Sequence edits in a minibinder against a YwqK family antitoxin

The target was a toxin-antitoxin system YwqK family antitoxin from Verrucomicrobiales, or possibly one domain of it.

Target sequence: MKTKLGAWLFLLPLILAACSQEPVQTVPYDELEWQQDVYLWKNEPFSGVAVALHEDGSKKGEYPFVEGRFDGVVREFWPNGQQSVETHFEKGQRHGSNRYWNEAGQLTKEQIYEHDRSVSVKKYEVKAEDSKGQPHGAVR

Starting binder sequence: MEFDIEELLDNYGFENMGDLYQFHRFMSEMLREIRDYVSDEEYQRIKDEFKKLFKALEVAYFAALQ

This is the structural model for those sequences.
């Protein structure tokens, strides 16, 4: 019944290795287009890294995609270059750690997600003289 | 239809790109679910309003990184 299984299983590692070595295409985030639930580049689902810039040209964010969906580590930055938010994605869903820093580089919050479900949250107290606002906020 | 962008940001807590992306996915699903219940013209109008809303939320989200 299962006489054709061996050839396919033998090839899987090679296929996976080839996919992991694809060239990274970097594009401006503002040139991506949202259509339904995927990001497009030139009318096709985007795979690669999109970059957003602050008005001064410094990096505001790096957004990795596979087939038009977030996949990998999203990193966002304050204008001073300090990382402000780090979010781990797997196939379009948050999965893993999600961290926030203030402009002084102090960790202020850590969340853990399992496939877009927040399963833990830890907030950190920071000294007022070391604090410079939060990256994004609910009620402040 | 007009949305209060500041009220949405305050109420839903768009703290990371995943929050924004999940909201967009939710709106896209709503569009798919109503497709058979509205005319083509109504569907396109609602879709255009959702695009405007999402763009405004995205702009506000990036502005908060300053």
């Amino acid at each position: 019944m299962k006489t054709k299984l061996g050839a396919w299983l033998f090839l899987l590692p090679l296929i996976l290795a080839a996919c992991s070595q694809e060239p990274v295409q970097t594009v401006p985030y503002d040139e991506l287009e949202w259509q339904q639930d995927v990001y497009l580049w030139k009318n096709e689902p985007f795979s690669g890294v999109a970059v957003a810039l602050h008005e001064d040209g410094s990096k505001k964010g790096e957004y990795p995609f596979v087939e038009g969906r977030f996949d990998g580590v999203v990193r966002e930055f304050w204008p001073n270059g300090q990382q402000s938010v780090e979010t781990h994605f797997e196939k379009g869903q948050r999965h893993g750690s999600n961290r926030y820093w203030n402009e002084a580089g102090q960790l202020t919050k850590e969340q853990i997600y399992e496939h877009d479900r927040s399963v833990s949250v830890k907030k950190y107290e920071v000294k007022a003289e070391d604090s410079k606002g939060q990256p994004h906020g609910a009620v402040r | 239809m007009e949305f209060d962008i500041e009220e949405l940001l305050d109420n839903y807590g768009f703290e990371n790109m995943g929050d924004l992306y999940q909201f967009h996915r939710f709106m896209s699903e709503m569009l798919r679910e109503i497709r058979d219940y509205v005319s083509d013209e109504e569907y396109q109008r609602i879709k255009d309003e959702f695009k405007k809303l999402f763009k405004a939320l995205e702009v506000a989200y990036f502005a908060a990184l300053q």

Binding was never measured, and all structures and outcomes described here are computed predictions.

1. The first variant had isoleucine in place of binder Met17, alanine in place of Phe23, tyrosine in place of Lys51 and leucine in place of Phe62. Its predicted binding was better than that of the starting design, and it became the current lead. On binder helix 2, Ile17 kept methionine's contacts with target Tyr63 and Phe70 and added Phe89, suggesting that a branched hydrophobic side chain suited this aromatic patch. On helix 3, Tyr51 hydrogen-bonded to target Glu33 and lay against Trp34, whereas lysine had made no lasting contact. Leu62 retained target Tyr29 but lost Tyr63, and position 23 stayed off the interface. No single edit could be credited.

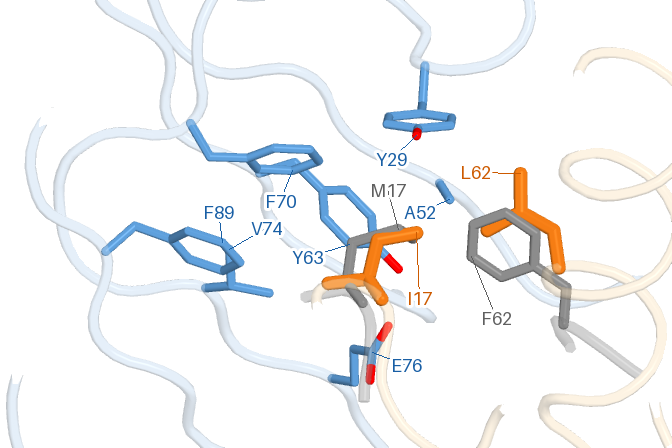
Isoleucine in place of Met17 and leucine in place of Phe62 near target Tyr29, Tyr63, Phe70 and Phe89, with old side chains gray, new ones orange and target residues blue. Only one of the repeated predictions is pictured each time, with dashes for its possible hydrogen bonds; the description keeps to bonds found in a majority of the models.

2. The predicted affinity conferred by aspartate in place of Gln22, glutamine in place of His24 and histidine in place of Phe54 roughly equalled that of the current lead, which was retained. Asp22 turned a hydrogen bond with target Arg94 into a salt bridge but sat near the negative target Asp116, so attraction and repulsion may have cancelled. Gln24 exchanged a hydrogen bond to the backbone of target Gln36 for one to Tyr39. His54, like phenylalanine, rested against target Trp34.

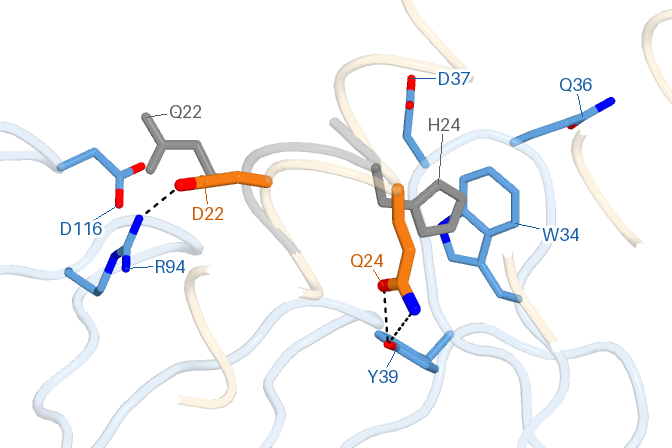
Glutamine in place of His24 and aspartate in place of Gln22, with target Trp34, Gln36, Tyr39, Arg94 and Asp116.

3. If the binder received phenylalanine in place of Glu58, lysine in place of Leu62 and glycine in place of Gln66, its complex was predicted to form far less readily. The edits were dropped, and no reliable arrangement of the two chains emerged. Glu58 had hydrogen-bonded to target Tyr29 and Tyr39, which a phenylalanine side chain cannot do, and lysine put a charge where Leu62 had met target Tyr29. Either change could have contributed.

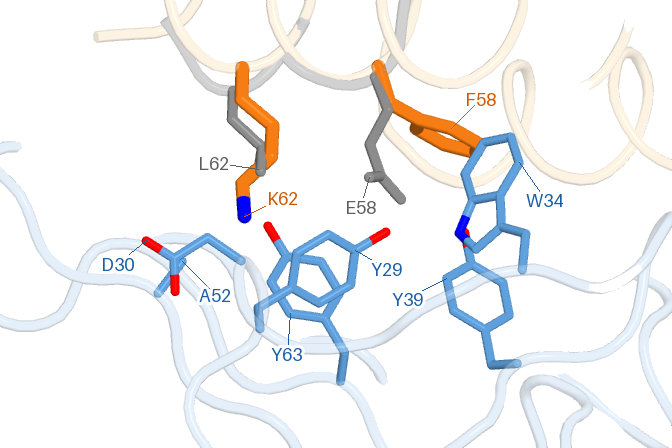
Lysine in place of Leu62 and phenylalanine in place of Glu58, overlaid on the earlier design's pose near target Tyr29, Trp34 and Tyr39.

4. With glutamate in place of Leu65, in the binder's terminal loop, the modelled complex stayed about as strong as before, and the current lead was kept. Leucine had lain against target Lys60 and Glu76, whereas glutamate only grazed Lys60, Trp78 and Pro79. Leucine's packing therefore seemed dispensable.

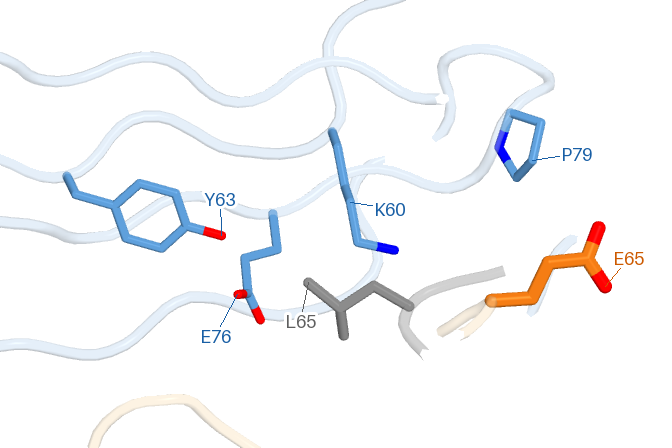
Glutamate in place of Leu65, with target Lys60, Glu76 and Pro79.

5. With alanine in place of Gly18, arginine in place of Gln22, tyrosine in place of His24 and glutamate in place of Leu65, the binder was predicted to underperform the current lead by far. It could not be placed with confidence and was discarded. Gln22 had hydrogen-bonded to target Arg94, which another arginine might repel. Added bulk may also have crowded target Phe89 at binder position 18, or Trp34 and Gln36 at position 24.

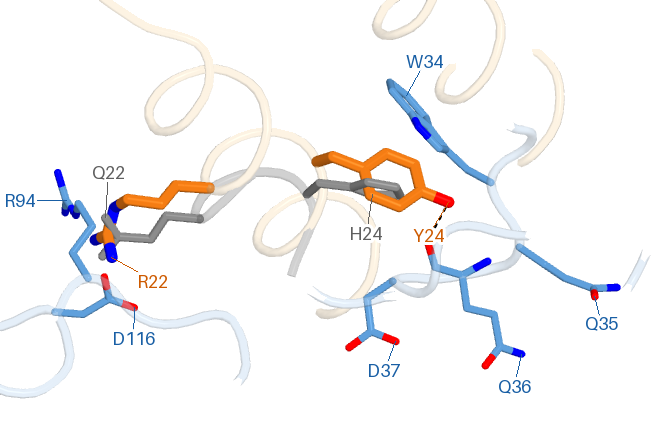
Tyrosine in place of His24 and arginine in place of Gln22, with target Trp34, Gln36, Arg94 and Asp116.

6. Predicted binding with glutamate in place of Lys52 was better than that of the current lead, and the edit was carried forward. Neither residue at this helix 3 position made lasting contact with the target. Elsewhere, binder His24 gained packing against target Asp37, and binder Arg32 formed a salt bridge with that same aspartate. The benefit of reversing the charge was presumably indirect, since local contacts did not explain it.

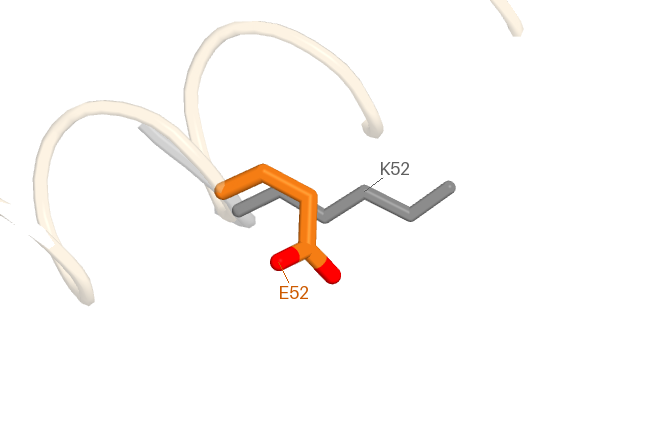
Glutamate in place of Lys52, with no target residue near enough to draw.

7. The predicted affinity conferred by glutamine in place of Glu15, glutamate in place of Asn16 and aspartate in place of Gly18 trailed far behind that of the current lead, which was retained. The variant's position on the target was uncertain. In the loop before helix 2, Glu15 had formed a salt bridge with target Lys109, and Asn16 had hydrogen-bonded to target Thr87 and Tyr100. Removing one negative charge and adding others nearby plausibly upset this polar network.

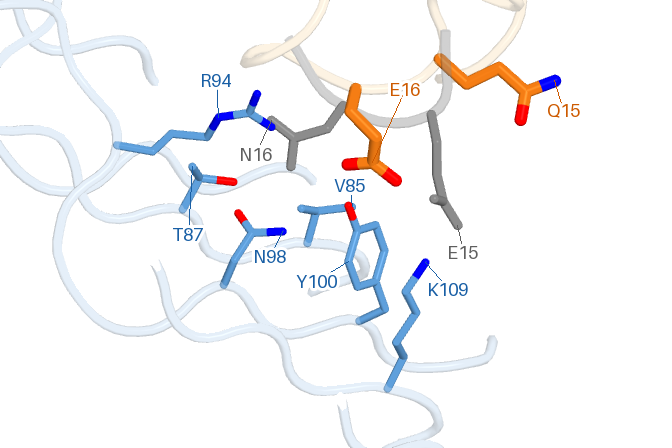
Glutamate in place of Asn16 and glutamine in place of Glu15, overlaid on the earlier design's pose near target Thr87, Tyr100 and Lys109.

8. If the binder took tyrosine in place of Asn16, arginine in place of Asp19, histidine in place of Tyr51 and phenylalanine in place of Leu65, its complex was expected to form far less readily. No dependable binding geometry emerged, and the edits were dropped. Asp19 had paired with target Arg94, so arginine probably turned attraction into repulsion, although losing the hydrogen bonds of Asn16 may also have mattered.

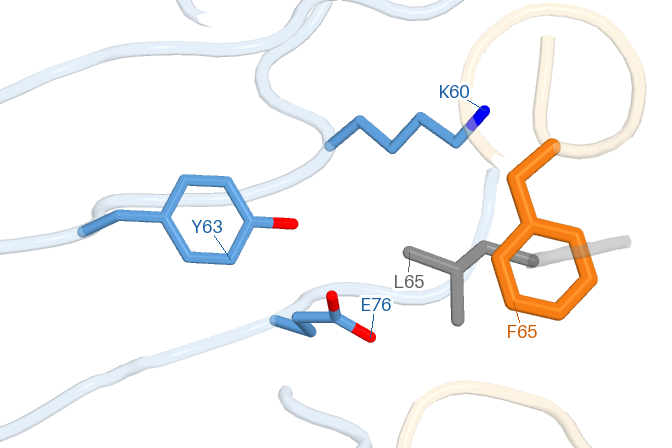
Phenylalanine in place of Leu65, with target Lys60, Tyr63 and Glu76.

9. Owing to isoleucine in place of Gly18, the modelled complex weakened greatly, and the edit was rejected. Glycine had only brushed target Phe89 and Arg94, whereas isoleucine pressed against Val74, Val85 and Phe89. The binder shifted, however: its Glu15 lost target Tyr100 and Lys109, and its Asn16 lost target Thr87. The absence of a side chain apparently let helix 2 sit where the preceding loop could reach its partners.

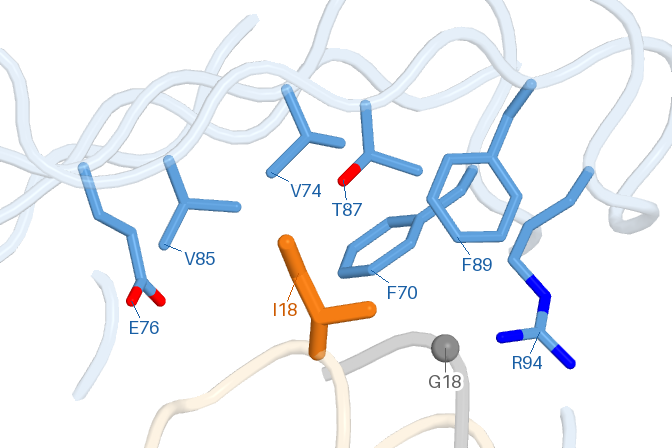
Isoleucine in place of Gly18, with target Val74, Val85, Thr87 and Phe89.

10. With arginine in place of Glu6, glutamine in place of His24 and histidine in place of Phe54, the binder was predicted to outperform the current lead, and replaced it. Gln24 kept the hydrogen bond to the backbone of target Gln36, left Trp34 and gained a hydrogen bond to Tyr39. His54 stayed against target Trp34 and also bonded to Tyr39, which phenylalanine's nonpolar ring could not do. Position 6, on helix 1, remained off the interface. The edits at 24 and 54 had brought no gain in variant 2, but that design differed at positions 6, 22 and 52, leaving the credit unresolved.

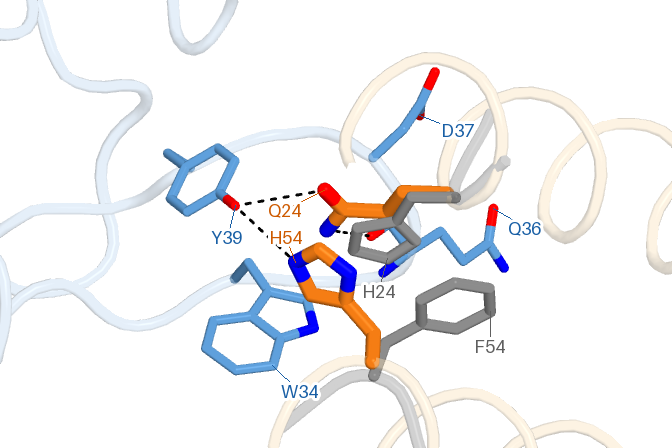
Glutamine in place of His24 and histidine in place of Phe54, with target Trp34, Gln36, Asp37 and Tyr39.

11. Predicted binding with methionine in place of Ile17, histidine in place of Gln24, lysine in place of Tyr51 and phenylalanine in place of His54 was far worse than that of the current lead. These returns to starting residues were not kept. Met17 reached target Tyr29 and Glu76 but lacked isoleucine's contacts with Val74 and Phe89, and binder positions 24 and 54 no longer bonded to target Tyr39. Lys51 traded packing against target Trp34 for a salt bridge with Glu33, which apparently did not compensate.

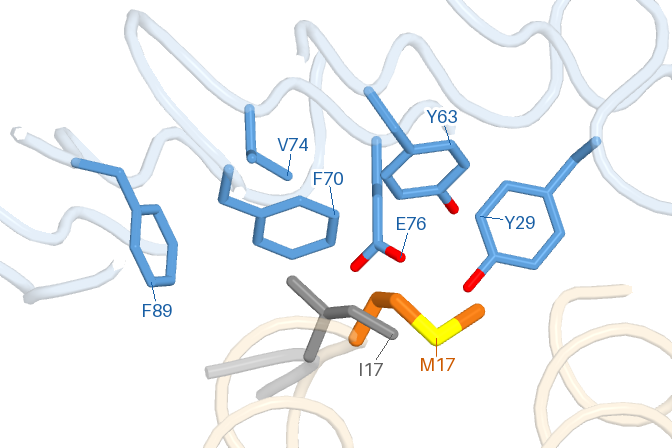
Methionine in place of Ile17, with target Tyr29, Tyr63, Phe70, Val74 and Phe89.

12. The computed affinity conferred by histidine in place of Ser28, phenylalanine in place of His54, lysine in place of Tyr61 and asparagine in place of Leu65 fell far short of that of the current lead, which stood. The variant had no trustworthy placement. Its edits removed side chains that had hydrogen-bonded to the target: Ser28 to target Gln36 and Asp37, His54 to target Tyr39, and Tyr61 to target Glu76. Their separate costs were unknown.

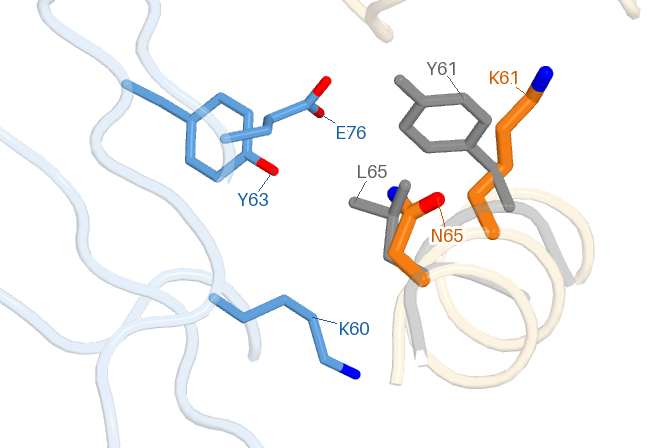
Asparagine in place of Leu65 and lysine in place of Tyr61, overlaid on the earlier design's pose near target Lys60, Tyr63 and Glu76.

13. If the binder carried isoleucine in place of Gly18, aspartate in place of Gln22 and phenylalanine in place of Leu62, its complex was predicted to form far less readily, so the current lead remained. Ile18 met target Val74, Thr87, Phe89 and Arg94, Asp22 paired with target Arg94, and Phe62 lay against target Tyr29 and Lys60. Meanwhile, the binder loop lost its bonds to target Thr87, Tyr100 and Lys109. The resemblance to variant 9 suggested Ile18 as a major cause.

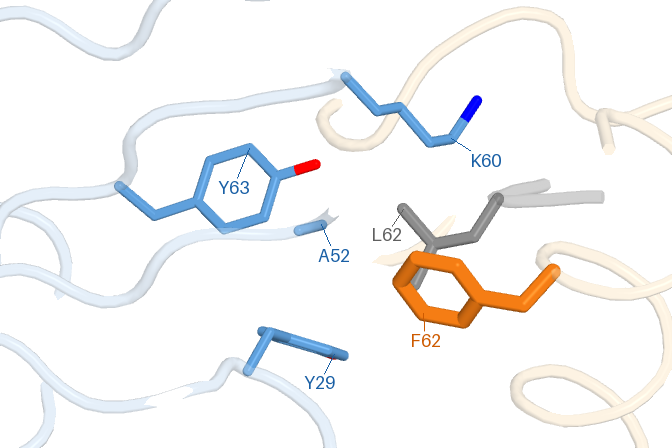
Phenylalanine in place of Leu62, with target Tyr29, Ala52, Lys60 and Tyr63.

14. Owing to phenylalanine in place of Leu62 alone, the modelled complex weakened, and leucine was retained. The ring kept leucine's contacts with target Tyr29 and Lys60 and added Ala52 and Tyr63. However, binder Asn16 lost its hydrogen bond to target Thr87, and binder Tyr21 lost its hold on target Asp37. The larger side chain may have gained local packing at the expense of the fit elsewhere.

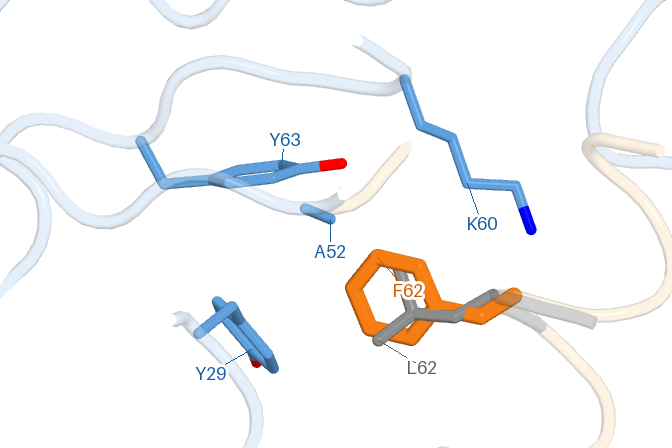
Phenylalanine in place of Leu62 beside target Tyr29, Ala52, Lys60 and Tyr63.

15. With glutamate in place of Asn16, serine in place of Gly18 and phenylalanine in place of Gln24, the binder was predicted to underperform the current lead and was set aside. Glu16 kept the hydrogen bonds to target Thr87 and Tyr100 and added Asn98, but approached the like-charged Glu76. Ser18 contacted target Phe89, while binder Ile17 lost that contact and binder Glu15 lost its salt bridge. Phe24 lay against target Trp34 without glutamine's bonds to Gln36 and Tyr39. The losses seemed to outweigh the gains.

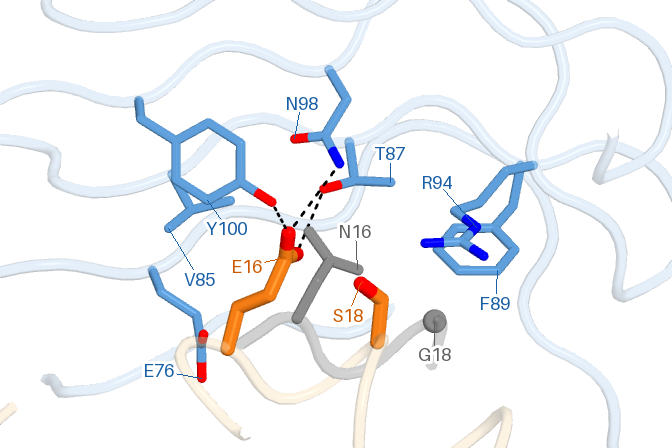
Glutamate in place of Asn16 and serine in place of Gly18, with target Glu76, Thr87, Phe89, Asn98 and Tyr100.

16. Predicted binding with methionine in place of Gln24, lysine in place of Arg25 and asparagine in place of Gln66 was far worse than that of the current lead, and the edits were dropped. Met24 rested against target Trp34 and gave up the hydrogen bonds to Gln36 and Tyr39. Lys25 still bonded to the backbone of target Gly92 but lacked the salt bridge with Asp116, perhaps because only arginine's broader charged group could span both. Asn66 gained a hydrogen bond to target His54, apparently too little to compensate.

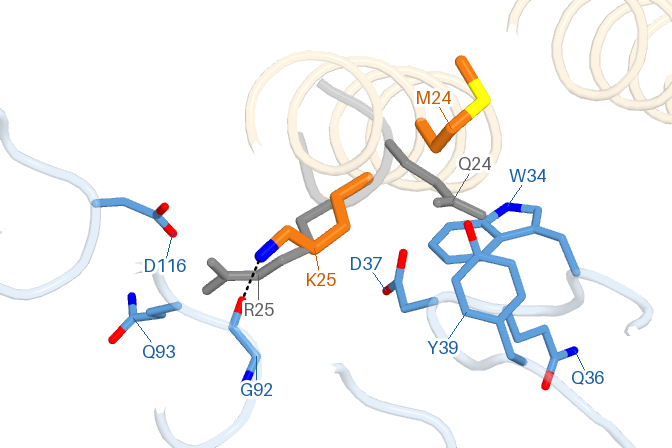
Lysine in place of Arg25 and methionine in place of Gln24, with target Trp34, Gln36, Tyr39, Gly92 and Asp116.

17. The predicted affinity conferred by arginine in place of Tyr21, proline in place of Arg25 and tyrosine in place of Leu65 trailed that of the current lead by a wide margin. The variant could not be reliably positioned and was rejected. Tyr21 had nestled among target Asp37, Tyr39, Phe70 and Gly92 and hydrogen-bonded to Arg69, which arginine might repel. Proline removed the side chain that had paired with target Asp116 and may have distorted helix 2.

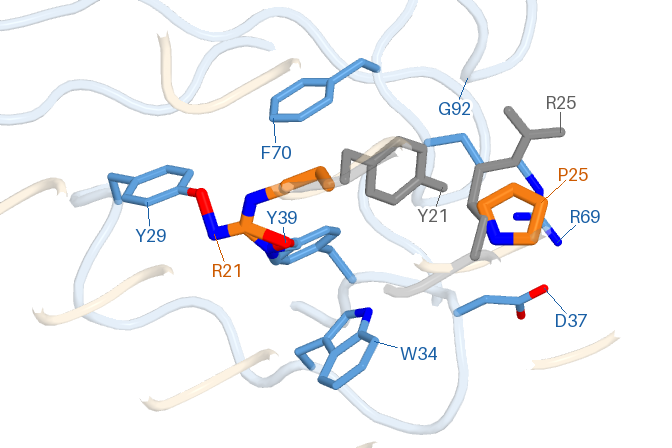
Arginine in place of Tyr21 and proline in place of Arg25, with target Asp37, Tyr39, Arg69, Phe70 and Gly92.

The best design overall was variant 10, which included the edits of variants 1 and 6. Its interface was modelled with confidence, and its predicted binding was far better than that of the starting design.

Final binder sequence: MEFDIRELLDNYGFENIGDLYQAQRFMSEMLREIRDYVSDEEYQRIKDEFYELHKALEVAYLAALQ

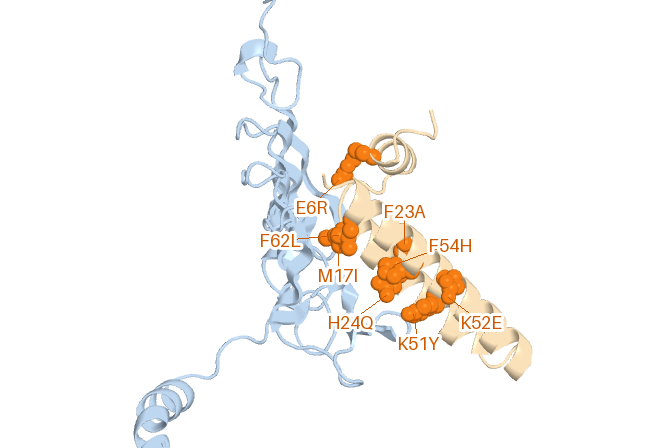
The whole final complex, with the target pale blue, the binder pale orange and side chains that differ from the start as orange spheres.

The predictions favored compact hydrophobic residues against the target's aromatic surface: binder Ile17 at target Tyr63, Phe70 and Phe89, and leucine rather than phenylalanine at position 62, beside target Tyr29. Rings suited positions 21, 51 and 54, with Tyr21 against target Tyr39 and Phe70, and Tyr51 and His54 against target Trp34. Around these, the favored design offered hydrogen-bonding side chains: Gln24, His54 and Glu58 for target Tyr39, Asn16 for target Thr87 and Tyr100, Ser28 for target Gln36 and Asp37, and Tyr61 for target Glu76. Binder Glu15, Asp19 and Arg25 complemented the charges of target Lys109, Arg94 and Asp116, respectively, although most of these preferences rested on combined edits.

Single edits supported glycine over isoleucine at position 18 and glutamate over lysine at 52, while position 65 tolerated glutamate. The predictions disfavored bulk at 18 and 62 and, less certainly, positive charges facing target Arg94, nonpolar residues at 24 and proline within helix 2. Extra local packing was not favored when it came at the cost of the surrounding polar contacts.